The starting design was a 116-residue nanobody (VHH) that lay against a largely helical face of a DUF892 family protein from Rubrobacteraceae, meeting it with CDR3, part of CDR2 and several framework residues. All structures and binding outcomes described here were computed, and none was measured. Residues are numbered sequentially along each chain, not by an antibody scheme.

Target sequence: MSDTQGLRRKLVEYVEYVRALEQNVLLQLDSLILNTRDPELAGIFRQHKEETRDQQRRLRERRTALGRGLGLSSARKDLAAIAAAQVKGVGDVLRPDKGVQNARDAFVTEHAEIAAYELLGRLAERAGDRETAEVARVNRAEEEAMAARIAENWDRFLDLDLREQGLGSRA

Starting design: QLQLVESGGGLVQAGGSMRLSCAASGSIIGLSIGWHRQAPGKQRELVAAIVDDRIEYDDSVKGRFTISRDNTKNTVYLQMNSLKVEDTAVYYCARMSSGRFGDHYWGQGTQVTVSS

The predicted pose of the binder on its target:
Amino acid sequence: MSDTQGLRRKLVEYVEYVRALEQNVLLQLDSLILNTRDPELAGIFRQHKEETRDQQRRLRERRTALGRGLGLSSARKDLAAIAAAQVKGVGDVLRPDKGVQNARDAFVTEHAEIAAYELLGRLAERAGDRETAEVARVNRAEEEAMAARIAENWDRFLDLDLREQGLGSRA
Amino acid sequence: QLQLVESGGGLVQAGGSMRLSCAASGSIIGLSIGWHRQAPGKQRELVAAIVDDRIEYDDSVKGRFTISRDNTKNTVYLQMNSLKVEDTAVYYCARMSSGRFGDHYWGQGTQVTVSS
């Protein structure tokens, strides 16, 4: 197997990891939308849910194209096991989510995605796959924009959290 | 980690009914749990959820589907009535959390096929 073929197999593994990551992000966004009682903040999450669905579509297209070049079918069991282990969560949600906790966790999620797309883009370039590198760049830019939207609303998330806990009448 | 296993799918004619079960490995008291589906060629989408003490449905299934839970059996149900061909999908149950994205694993789901 050539070094190029080895890099492209590694690239497929990373694409599958990022696809699994995005599927769990969609679940988180569904929860954020349902648990965010401020309509403007919920709207920010709805917009990003659609961006995330577009990101998944772009990744699926790359996975299909890479599979044809390598003669791979659907994800192998070992690839699925690697992706599951890398996405395995540690934290537990002990109660209904709150505005500040939601903002914090959403912001952390965006930065994990930014890092994942940075590495995906760099691996794609080493593997000579400019199309996947471009998808990584586009998806990363959307995650950076979402992180900025969250950060523009820190006070609004805080106010929402304080009001929901009976502490937010006005400071 | 809480494990959720889907069952109850199969083949049914349009207009028919079917009940899906989501069996949990532990207590579901106080948890938010949703049913999701993925039709061929489409992305996975939320269908129905119990979020704290609220129940939410996607507009496409309101009035036809009912989500419920039995805390003594650690099971969440999806009763599907007046089934349509477009309800054909693999159905998954998942614990819903606004927390970090890596705290859930998707099961294999249960196939629901609605024939005309």

In the starting model, binder M96, S98, H104 and W106 lined the target helix running through N24, L27 and S31. Binder R54 and E56 met target L34 near the end of that helix, and binder R95 formed a salt bridge with D92 in a target loop. Each step mutated the working design, meaning the best variant so far, and was judged against it.

The first step changed D to P at position 103 in CDR3, and predicted engagement of the target waned. The aspartate had only grazed target G89 and G91, and the variant could not be placed reliably, so contacts did not explain the loss. Proline may have restricted the loop's backbone unfavorably. The starting design was retained.

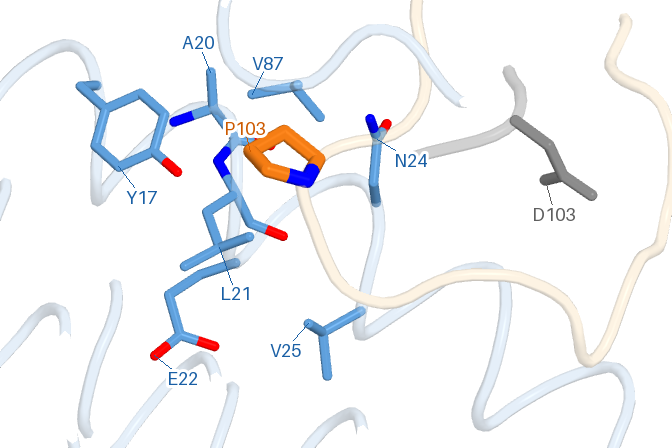
D to P at position 103, overlaid on the earlier pose, with the old side chain gray, the new one orange and target residues, including L21, N24 and V87, blue. These views use one predicted model apiece and draw its polar contacts as dashes; the discussion ignores those that don't recur across predictions.

Under the paired mutations S to M at position 32 and S to T at position 98, modelled binding was far better. In CDR1, S32 had lacked a steady partner, whereas methionine reached target S31, L34 and N35. In CDR3, S98 had hydrogen-bonded to target S31 and touched L32. Threonine nestled among target S31, L32, N35 and N102, hydrogen-bonding to N102 and, through its backbone, to Q28. The pose shifted, and binder E56 gained a salt bridge with target R46. Both larger side chains plausibly improved the fit, although neither could be credited alone. Both entered the working design.

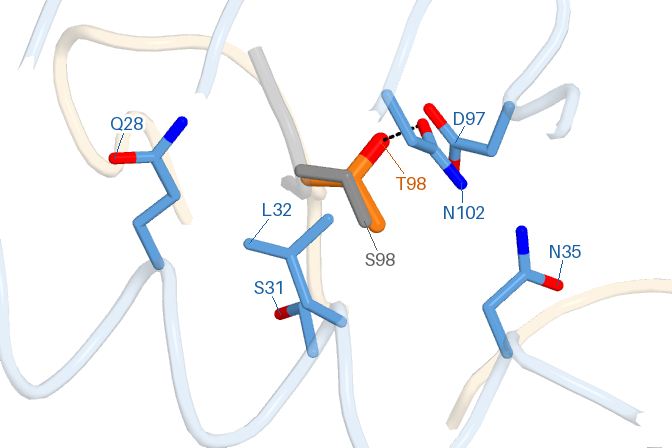
S to T at position 98, with target Q28, S31, L32, N35, D97 and N102.

According to the structural model, V to Y at position 51 in CDR2 increased binding. Valine had touched only target L34. Tyrosine kept that contact and extended to N35, with which it formed a hydrogen bond, while binder D53 gained a salt bridge with target R37. A ring bearing a hydroxyl appeared to suit this pairing of a hydrophobic residue with a polar neighbor. The mutation was carried forward.

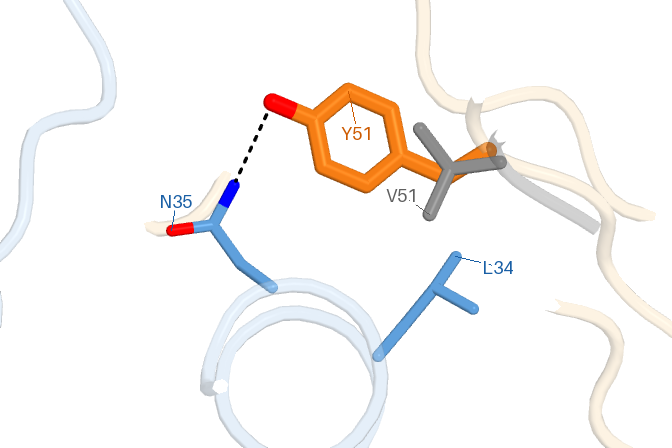
V to Y at position 51, with target L34 and N35.

R to L at position 54 in CDR2 was predicted to make binding much weaker. Arginine had hydrogen-bonded to the backbone of target I33, L34 and T36, despite lying near the like-charged R37. The leucine variant yielded no dependable pose. Carbonyls at the end of a helix are available to hydrogen-bond donors, which suggested that a nonpolar side chain forfeited an anchor there. R54 was kept.

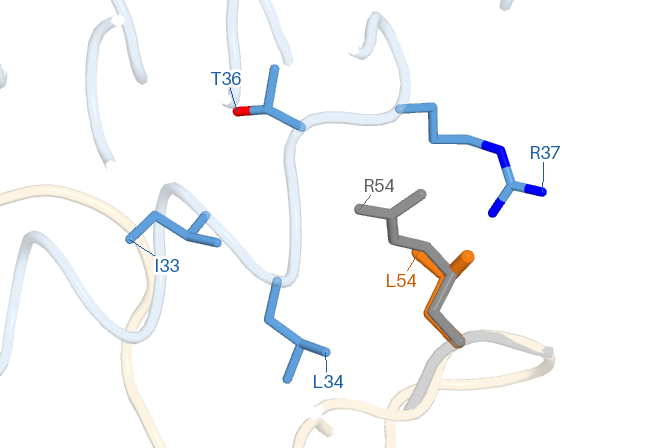
R to L at position 54, overlaid on the earlier pose, with target I33, L34, T36 and R37.

Owing to S to R at position 97 in CDR3, the modelled complex strengthened. Serine's backbone hydrogen bond to target S31 survived, and arginine also reached the target loop, bonding to the backbone of V93 and R95 and forming a salt bridge with D97. Binder R100 additionally paired with target D105. Length and positive charge seemed to suit the loop's carbonyls and aspartate, and R97 joined the working design.

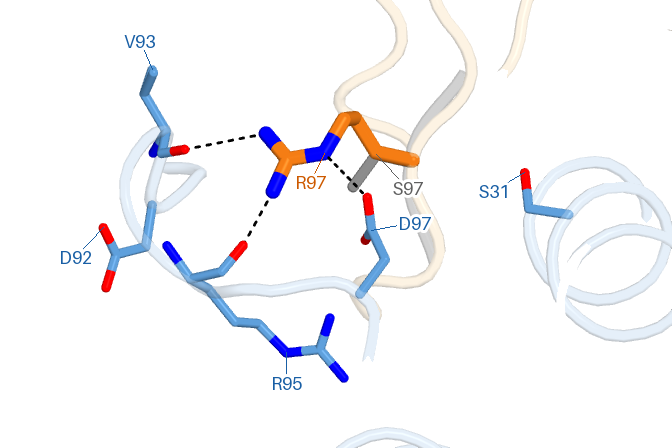
S to R at position 97, with target S31, V93, R95 and D97.

The computed binding call for R to Y at position 97 was a loss. Tyrosine preserved only the backbone bond to target S31, giving up the links to V93, R95 and D97, and binder R100 lost its salt bridge. Bulk and a hydroxyl apparently could not replace the charged guanidinium group, so arginine stayed.

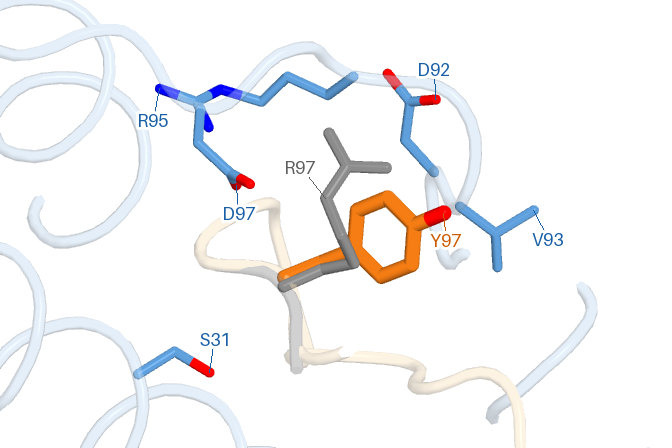
R to Y at position 97, with target S31, V93, R95 and D97.

With R to I at position 100 in CDR3, predicted engagement declined. Arginine had rested against target D105 and V108 and formed a salt bridge with the former, whereas isoleucine merely touched D105. The bridge from binder R97 to target D97 also disappeared. New hydrogen bonds elsewhere did not appear to compensate for the lost charge pairing, and the mutation was dropped.

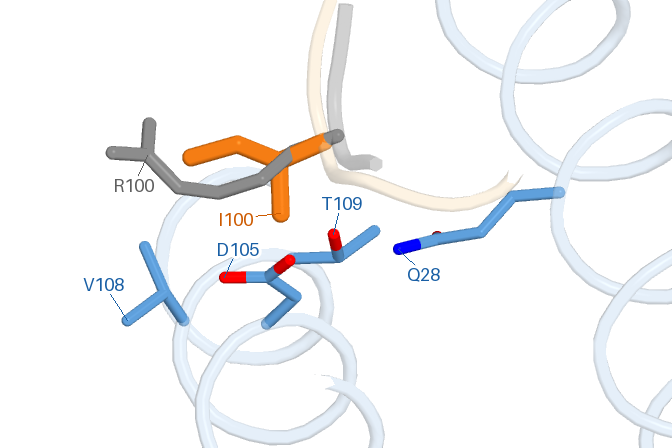
R to I at position 100, with target Q28, D105, V108 and T109.

Under G to T at position 99 in CDR3, binding was expected to be worse. Glycine had lightly brushed target Q28, R95, D97 and D105. Threonine instead leaned on target D92, which also gained a salt bridge with binder R97, but binder R54 and R97 both lost hydrogen bonds to the target backbone. The added side chain may have disturbed how the loops were seated, and it was not adopted.

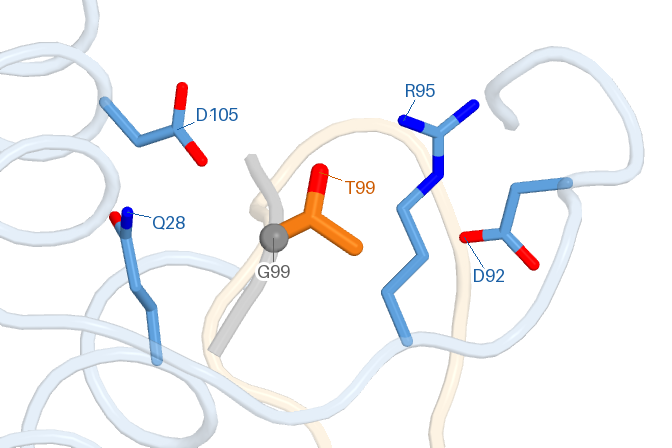
G to T at position 99, with target Q28, D92, R95 and D105.

In the structural model, G to H at position 99 decreased binding sharply. In place of glycine's light contacts, histidine only skimmed target D92. The pose moved, separating binder M32 from target D97 and binder M96 from target L34. The ring was probably difficult to accommodate, and glycine remained.

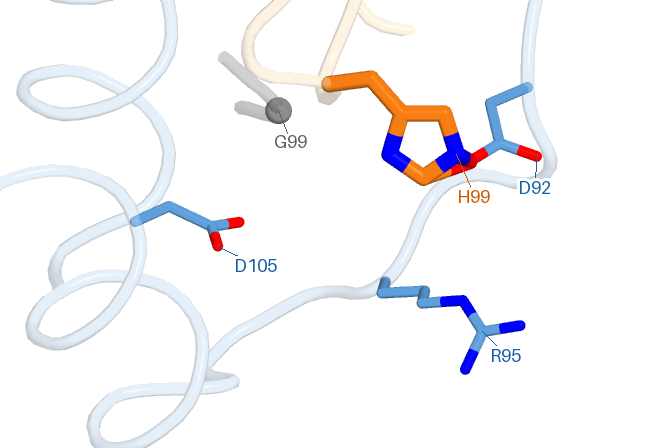
G to H at position 99, with target D92, R95 and D105.

The expected effect of G to W at position 99 was that binding became much weaker. Tryptophan found target V90, but the pose shifted and binder R97 lost its links to target R95 and D97. All three replacements were consistent with glycine being useful for its small size or backbone freedom, which let its neighbors reach the target. The working design was unchanged.

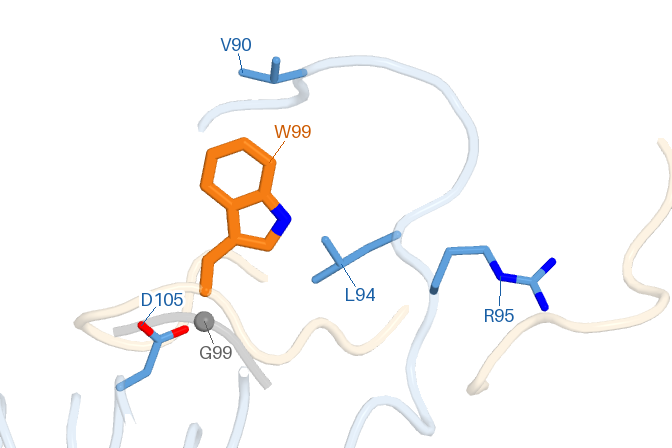
G to W at position 99, with target V90, L94, R95 and D105.

Owing to R to I at position 97, the predicted complex weakened. Isoleucine retained the backbone bond to target S31 but none of arginine's bonds to the target loop, although binder D103 gained a salt bridge with target K88. Serine, tyrosine and isoleucine thus all pointed to the value of a long cationic side chain here, and R97 was retained.

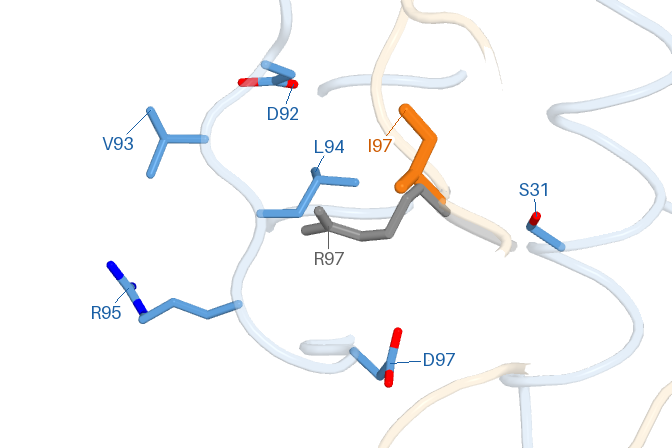
R to I at position 97, with target S31, V93, R95 and D97.

For R to P at position 54 together with Y to Q at position 105, the computed call was a large loss. R54 had gripped the backbone at the end of the target helix, whereas Y105 in CDR3 had no stable contact in the working design. The variant's placement was uncertain. The earlier leucine result made the removal of arginine the likelier cause, but this step did not separate the mutations. Neither was kept.

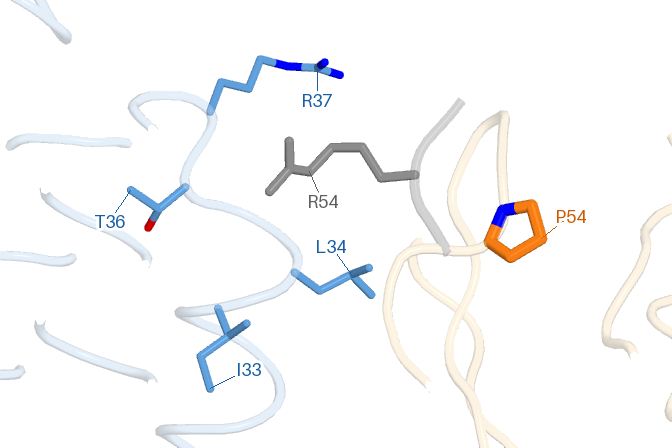
R to P at position 54, overlaid on the earlier pose, with target I33, L34, T36 and R37.

With T to V at position 98, modelled engagement fell steeply. In the working design, threonine had hydrogen-bonded to target R95, D97 and N102, and through its backbone to Q28 and D97. Valine still lay against target S31, L32 and N102 but made none of those bonds. Because valine has nearly the same shape, with a methyl replacing the hydroxyl, the comparison implicated that hydroxyl. Threonine stayed.

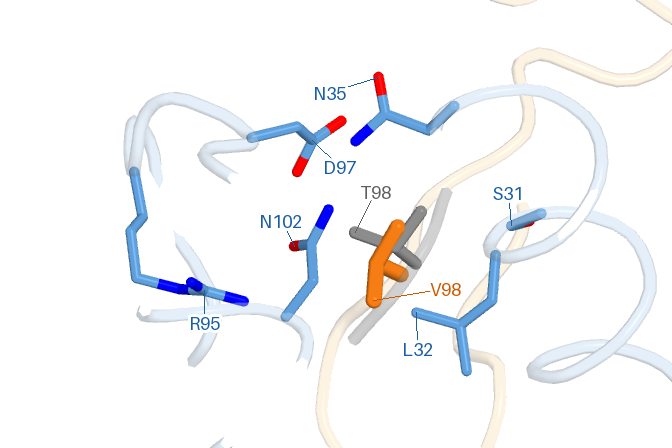
T to V at position 98, with target S31, L32, R95, D97 and N102.

Under T to R at position 98, predicted binding was worse. Arginine touched target N35 and hydrogen-bonded to Q101 and N102, but threonine's bonds to the target loop vanished and the pose shifted. Retaining some polar contact may explain why the penalty was smaller than for valine. The mutation was set aside.

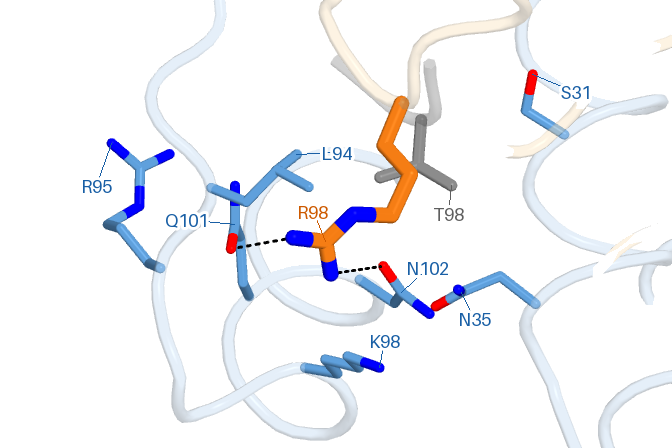
T to R at position 98, with target N35, Q101 and N102.

According to the model, T to F at position 98 greatly decreased binding. Phenylalanine pressed against target S31, L32, N102 and D105 without replacing threonine's hydrogen bonds, and binder D52 lost its salt bridge with target R37. Extra hydrophobic surface seemed a poor substitute for a compact polar group, and T98 was kept.

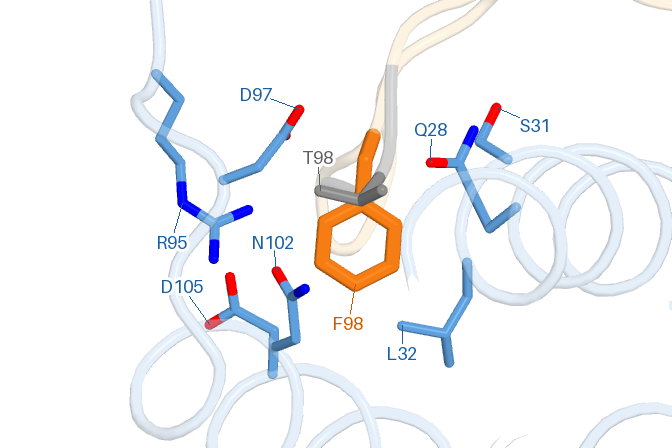
T to F at position 98, with target S31, L32, N102 and D105.

The predicted effect of Y to W at position 105 was that binding became neither appreciably stronger nor weaker. Tryptophan reached target V93, where tyrosine had made no lasting contact. That contact was perhaps too peripheral to matter, and the working design retained tyrosine.

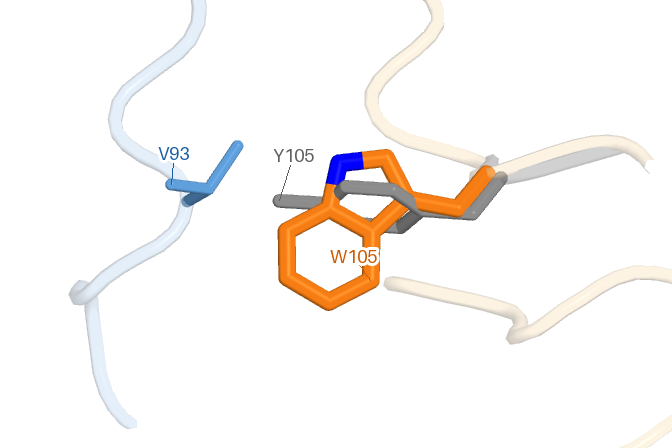
Y to W at position 105, with target V93.

The best design overall combined S to M at position 32, V to Y at position 51, S to R at position 97 and S to T at position 98. It was predicted to bind far better than the starting design, and its interface was modelled with confidence.

Final design: QLQLVESGGGLVQAGGSMRLSCAASGSIIGLMIGWHRQAPGKQRELVAAIYDDRIEYDDSVKGRFTISRDNTKNTVYLQMNSLKVEDTAVYYCARMRTGRFGDHYWGQGTQVTVSS

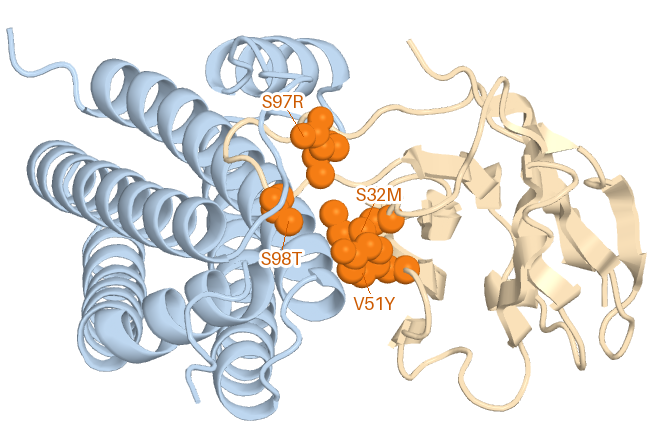
The final complex, with the target pale blue, the binder pale orange and side chains that differ from the start as orange spheres.

Taken together, the predictions favored a binder that engaged both the target helix around S31 to N35 and the loop around D97. In CDR3, they preferred a long cationic side chain at position 97 for that loop, a small hydroxyl-bearing threonine at 98 between target L32, D97 and N102, glycine at 99, and arginine at 100 facing target D105. At the helix end, they favored arginine at 54 as a donor to the target backbone and tyrosine at 51 against target L34 and N35. Methionine at 32 covered the same patch, although its contribution was never isolated. The predictions argued against nonpolar replacements at binder positions 54, 97, 98 and 100, bulk at 98, added side chains at 99 and proline at 103, while a larger ring at 105 offered no clear benefit.